Scientist: The target is the CBM39 domain of the beta-1,3-glucan-binding protein from Hyphantria cunea, and the site is a set of strands with their adjoining loops. The binder is a nanobody, with both chains numbered sequentially.

Target sequence: YQVPQVTVQALKPRGFKASIPDSPSVSLFVFQGNINRAISKSDIGTISGEILKAKDGRWTFEDPNVELKVGDVVNYYVVVVSNRGGYIKDNLSFTVSALED

Starting nanobody: EVQLVESGGGLVQPGGSLTLSCAASGFLSDHVFRAWYRQAPGKKRELVAGIQGEVITVYMDSVKGRFTISRDNAKNSVYLQMNSLRAEDTAVYYCATISITDRGDPDAKPYALWGQGTLVTVSS

How do they meet?

Colleague: Structures and outcomes here all come from computational prediction, with nothing measured in a lab. The nanobody's CDR3 pairs backbone to backbone with target Gly86 and Ile88, while binder Phe33, Leu47, Val58, Ile98 and Ile100 cover a hydrophobic patch around target Leu28, Val79 and Val81. Each design is compared with the template, the best sequence so far.

Scientist: What does threonine 101 to valine do in CDR3?

Colleague: It is predicted to be neutral. Losing the hydroxyl removes a hydrogen bond to the backbone of target Gly86, but valine rests against target Tyr87 and keeps the backbone pairing with Gly86 and Ile88. That pairing may matter more than the hydroxyl.

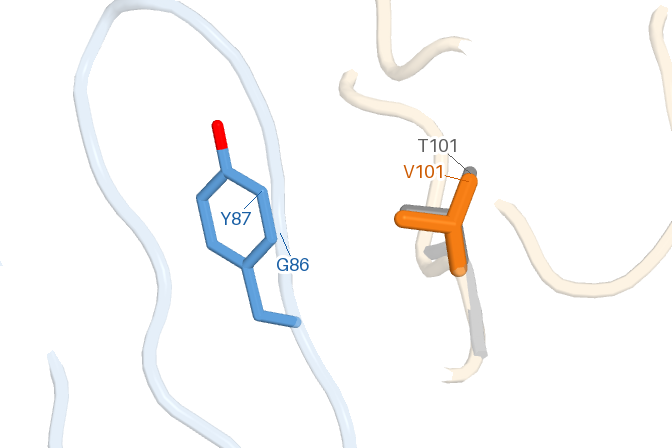
Threonine 101 to valine, with the old side chain gray, the new one orange, and target Gly86 and Tyr87 blue. Dashes in these pictures mark polar contacts in a single prediction; the text counts only contacts that most of the models share.

Scientist: And threonine 57 to lysine, in CDR2?

Colleague: The modelled interface is essentially unchanged. Neither side chain makes lasting contact with the target, so the added charge probably has nothing to act on.

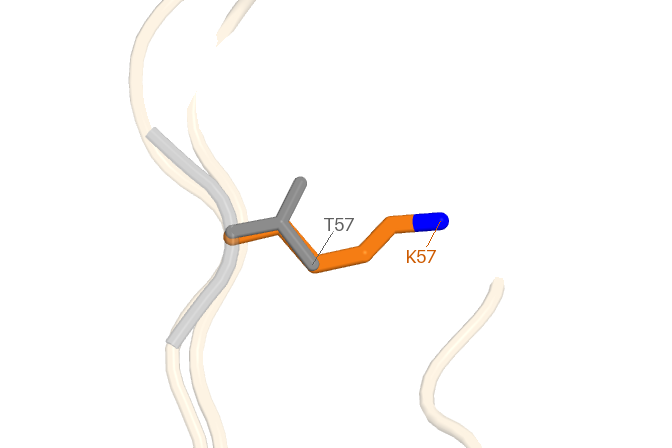
Threonine 57 to lysine, with no target residue near enough to show.

Scientist: What about isoleucine 98 to methionine, in CDR3?

Colleague: This is an equivalent predicted binder. Methionine lies against target Val81 and Gly85 as isoleucine does, suggesting that a flexible hydrophobic chain of similar volume can do the same job. The template keeps isoleucine.

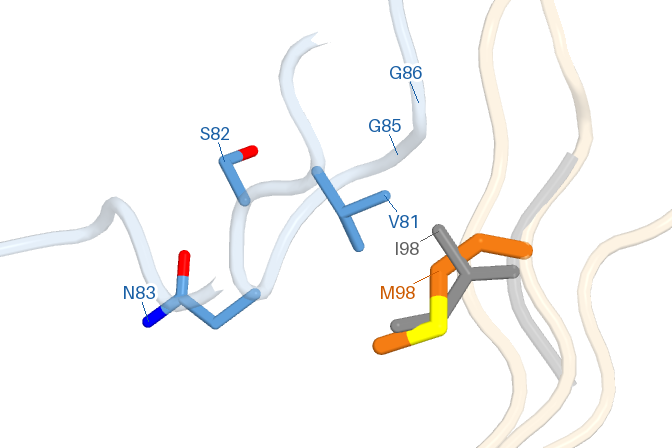
Isoleucine 98 to methionine, beside target Val81, Ser82 and Gly85.

Scientist: How does tyrosine 111 to aspartate fare, further along CDR3?

Colleague: The modelled interface deteriorates slightly. Both residues only graze target Arg84 and Gly85, so the cost may be indirect. Binder Thr101 loses its backbone bond to target Ile88, and target Lys41 loses its salt bridge with binder Asp102 while the like-charged binder Arg103 comes close.

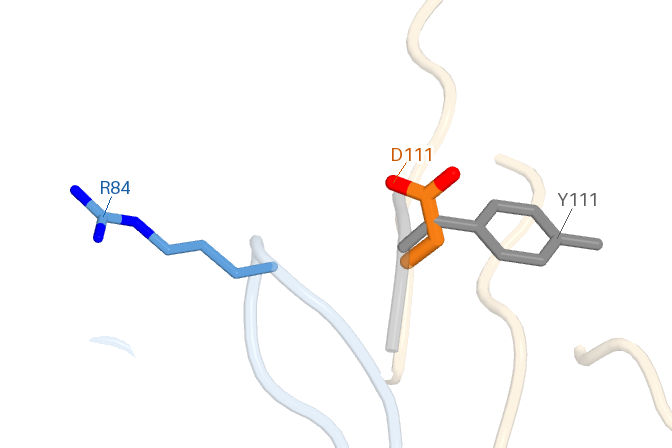
Tyrosine 111 to aspartate, near target Arg84.

Scientist: Suppose the replacement is isoleucine 98 to threonine?

Colleague: That is predicted to destabilize the complex greatly. Threonine still meets target Gly85 but no longer Val81, and binder Trp114 loses its hydrogen bond to the backbone of target Asn83. A smaller, polar side chain probably leaves the hydrophobic patch poorly covered.

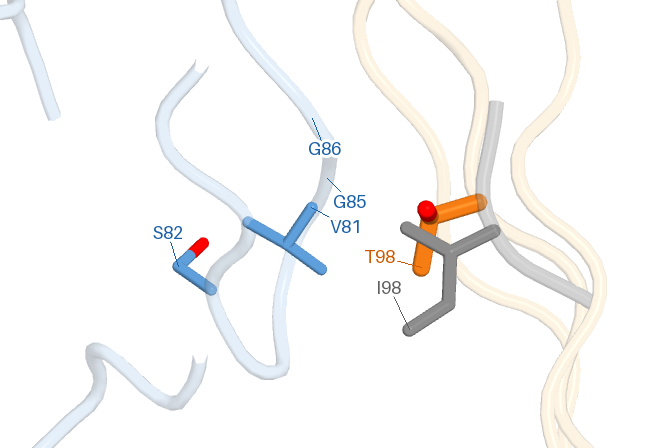
Isoleucine 98 to threonine, with target Val81, Ser82, Gly85 and Gly86.

Scientist: And tyrosine 111 to glutamate?

Colleague: Its predicted effect is neutral. Glutamate, like tyrosine, only brushes target Arg84 and Gly85. Unlike the aspartate design, this one keeps the salt bridge between binder Asp102 and target Lys41. Negative charge alone therefore seems not to explain aspartate's small cost.

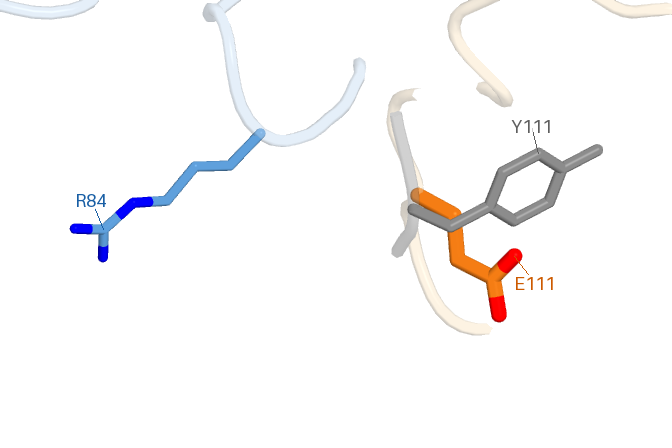
Tyrosine 111 to glutamate, near target Arg84.

Scientist: Next door, what happens with alanine 112 to aspartate?

Colleague: It gives a far poorer predicted binder. Alanine sits against target Arg84, whereas aspartate meets Asn83 instead and forms no salt bridge with the arginine. Binder Pro110 also loses target Tyr87, and binder Ile100 loses target Val79. The larger, charged group probably fits badly against this target loop and disturbs CDR3.

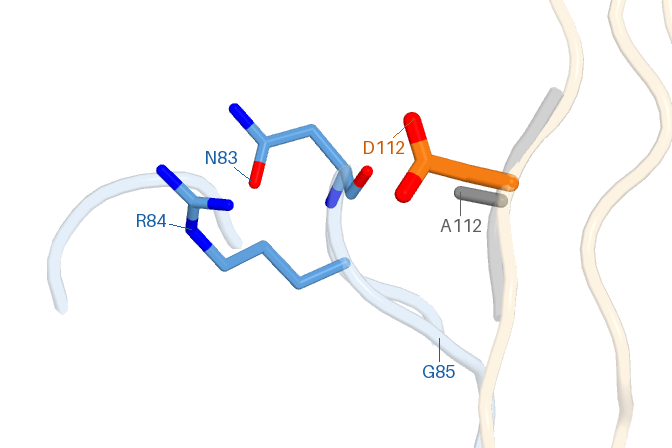
Alanine 112 to aspartate, beside target Asn83, Arg84 and Gly85.

Scientist: In CDR1, what does histidine 31 to tyrosine do?

Colleague: The modelled interface improves, and this design replaces the starting sequence as the template. Histidine has no lasting contact, but tyrosine reaches target Lys41 and Ile88. Its larger ring plausibly covers their nonpolar carbons, outweighing the loss of binder Asp102's salt bridge with Lys41.

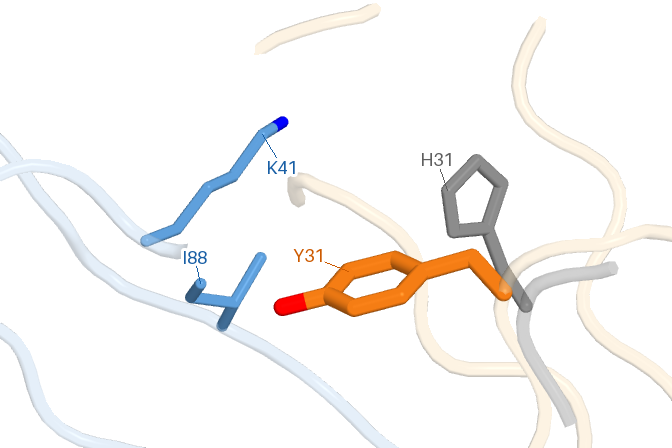
Histidine 31 to tyrosine, with target Lys41 and Ile88.

Scientist: How about arginine 103 to serine, in CDR3?

Colleague: It is predicted to be slightly beneficial, and joins Tyr31 in the template. Arginine only skims target Tyr1, Gln2 and Ile88. Serine settles against target Val3, hydrogen-bonds to its backbone, and pairs its own backbone with that of Ile88. The small side chain may let the loop approach more closely.

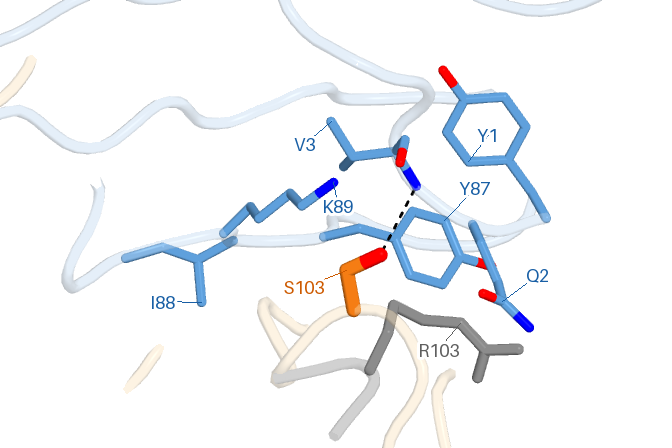
Arginine 103 to serine, among target Tyr1, Gln2, Val3 and Ile88.

Scientist: What follows from tyrosine 59 to aspartate, in CDR2?

Colleague: Predicted binding stays about level, so the template stands. Either residue makes only glancing contact with target Leu52. Elsewhere, target Lys41 regains its salt bridge with binder Asp102 and loses contact with binder Tyr31, possibly an even trade.

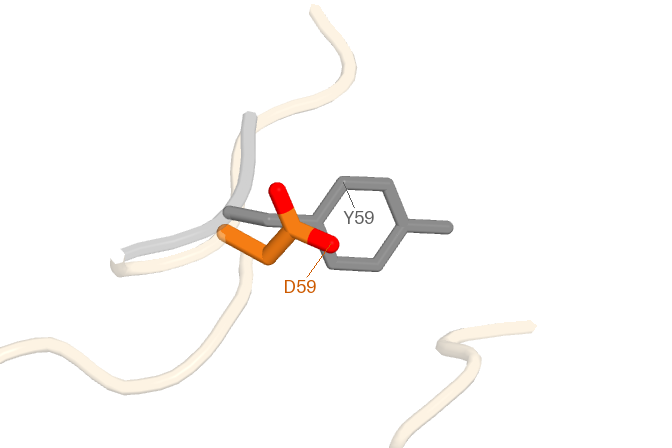
Tyrosine 59 to aspartate, with no target residue close enough to draw.

Scientist: And glutamine 52 to isoleucine, in the same loop?

Colleague: The replacement is predicted to be neutral and is not carried forward. Glutamine has no stable partner, while isoleucine touches target Val30 and Val79. That looks like a good hydrophobic match, and the contacts don't explain why it brings no gain.

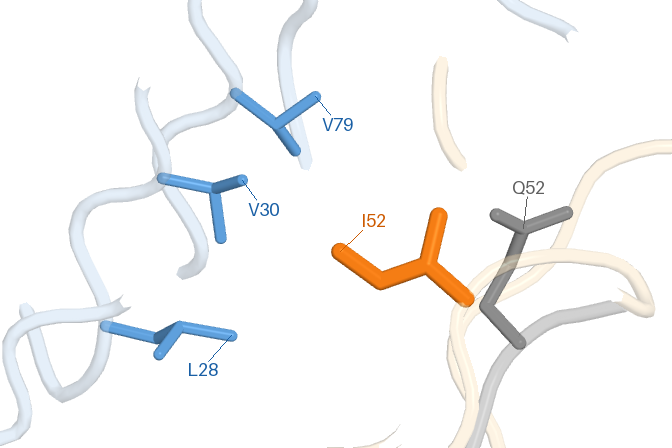
Glutamine 52 to isoleucine, with target Leu28, Val30 and Val79.

Scientist: What does isoleucine 98 to tryptophan do?

Colleague: The modelled interface deteriorates sharply. Tryptophan keeps target Val81 and Gly85 and adds a hydrogen bond to the backbone of Ser82. But in the binder's framework, Tyr37 loses target Ser27 and Leu47 loses target Leu28. The bulky ring may shift the nanobody off those contacts.

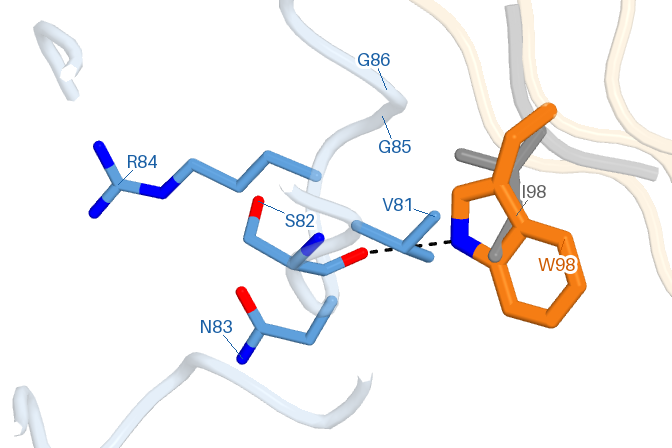
Isoleucine 98 to tryptophan, alongside target Val81 through Gly86.

Scientist: What if the replacement is tyrosine 31 to phenylalanine?

Colleague: The two designs are comparable predicted binders, and tyrosine stays. Phenylalanine holds target Ile88 but not Lys41, which again forms a salt bridge with binder Asp102. The hydroxyl seems dispensable, pointing to the ring against Ile88 as the useful feature.

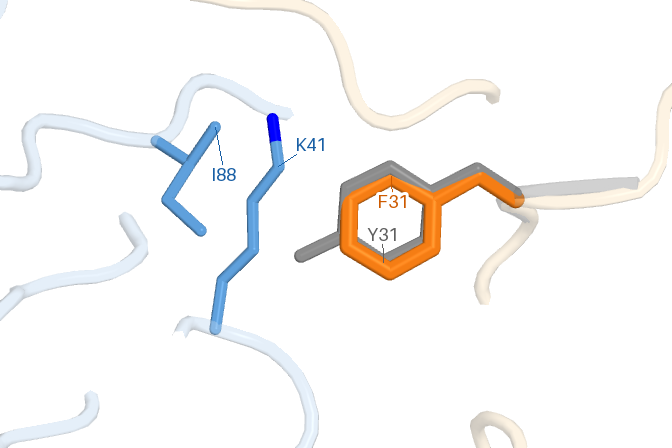
Tyrosine 31 to phenylalanine, with target Lys41 and Ile88.

Scientist: How does proline 110 to methionine turn out, in CDR3?

Colleague: It is predicted to be deleterious. Proline touches target Tyr87, and methionine adds Arg84 and Gly85, yet binder Ser103 loses its hydrogen bond to target Val3. Proline's rigid ring may hold the loop in a shape worth more than the extra contacts.

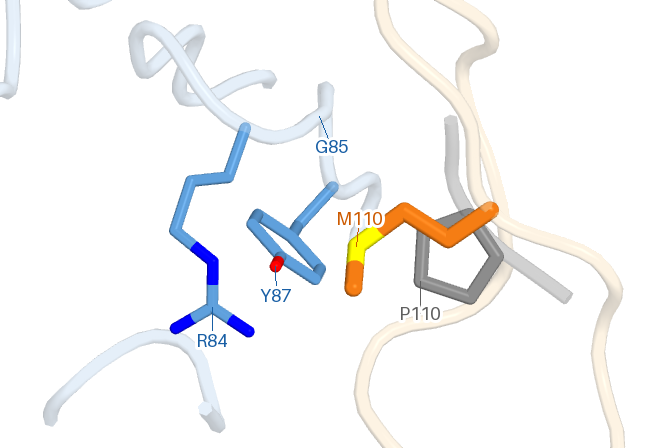
Proline 110 to methionine, beside target Arg84, Gly85 and Tyr87.

Scientist: And phenylalanine 33 to tryptophan, in CDR1?

Colleague: That is predicted to destabilize the complex slightly. Both rings lie on target Leu28 and Val81, but with tryptophan, binder Ile100 loses target Val79 and Gly86. The larger ring probably crowds neighbouring parts of the interface.

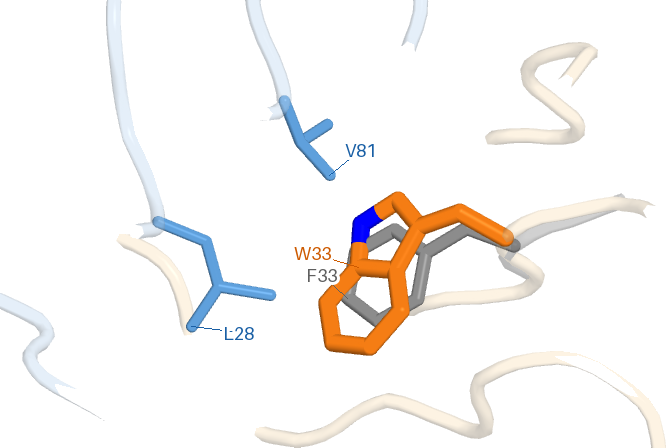
Phenylalanine 33 to tryptophan, with target Leu28 and Val81.

Scientist: What about aspartate 102 to lysine, in CDR3?

Colleague: The modelled interface improves slightly, and this becomes the template. In the preceding template, aspartate has no salt bridge and only grazes target Ile88, while lysine lightly touches Ile88 and Asp90. A positive charge may suit the neighbourhood of Asp90, though no salt bridge appears to support that.

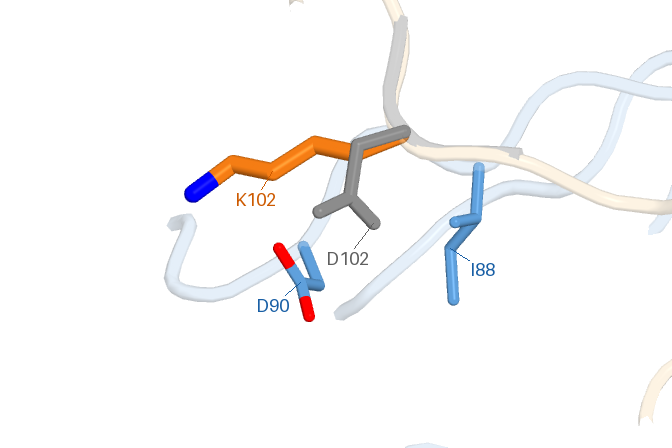
Aspartate 102 to lysine, near target Ile88 and Asp90.

Scientist: Which design is best overall?

Colleague: The one combining histidine 31 to tyrosine, arginine 103 to serine and aspartate 102 to lysine. It is a far better predicted binder than the start, and its interface is modelled with confidence.

Final nanobody: EVQLVESGGGLVQPGGSLTLSCAASGFLSDYVFRAWYRQAPGKKRELVAGIQGEVITVYMDSVKGRFTISRDNAKNSVYLQMNSLRAEDTAVYYCATISITKSGDPDAKPYALWGQGTLVTVSS

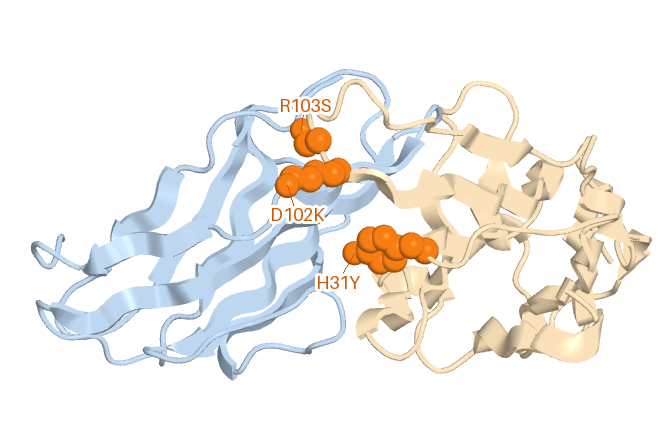
The whole final complex, with the target pale blue, the binder pale orange, and side chains that differ from the start as orange spheres.

Scientist: So what does this target want from a binder?

Colleague: The predictions favor a CDR3 whose backbone pairs with target Gly86 and Ile88 through binder positions 99, 101 and 103, with a small serine at 103 also reaching target Val3. Beside it, they favor closely fitted hydrophobic cover for target Leu28, Val79 and Val81, supplied by binder Phe33, Leu47, Val58, Ile100 and a medium-sized isoleucine or methionine at 98. Framework Tyr37 and Trp114 add hydrogen bonds to target Ser27 and Asn83. On the binder, they also favor tyrosine or phenylalanine at 31 against target Ile88, proline at 110, alanine at 112 and, mildly, lysine at 102.

They strongly disfavor a small polar or very bulky residue at binder position 98 and aspartate at 112. Methionine at 110 is plainly disfavored, and tryptophan at 33 and aspartate at 111 slightly so. Added contacts seem to help little when they come at the expense of the fit across the rest of the site.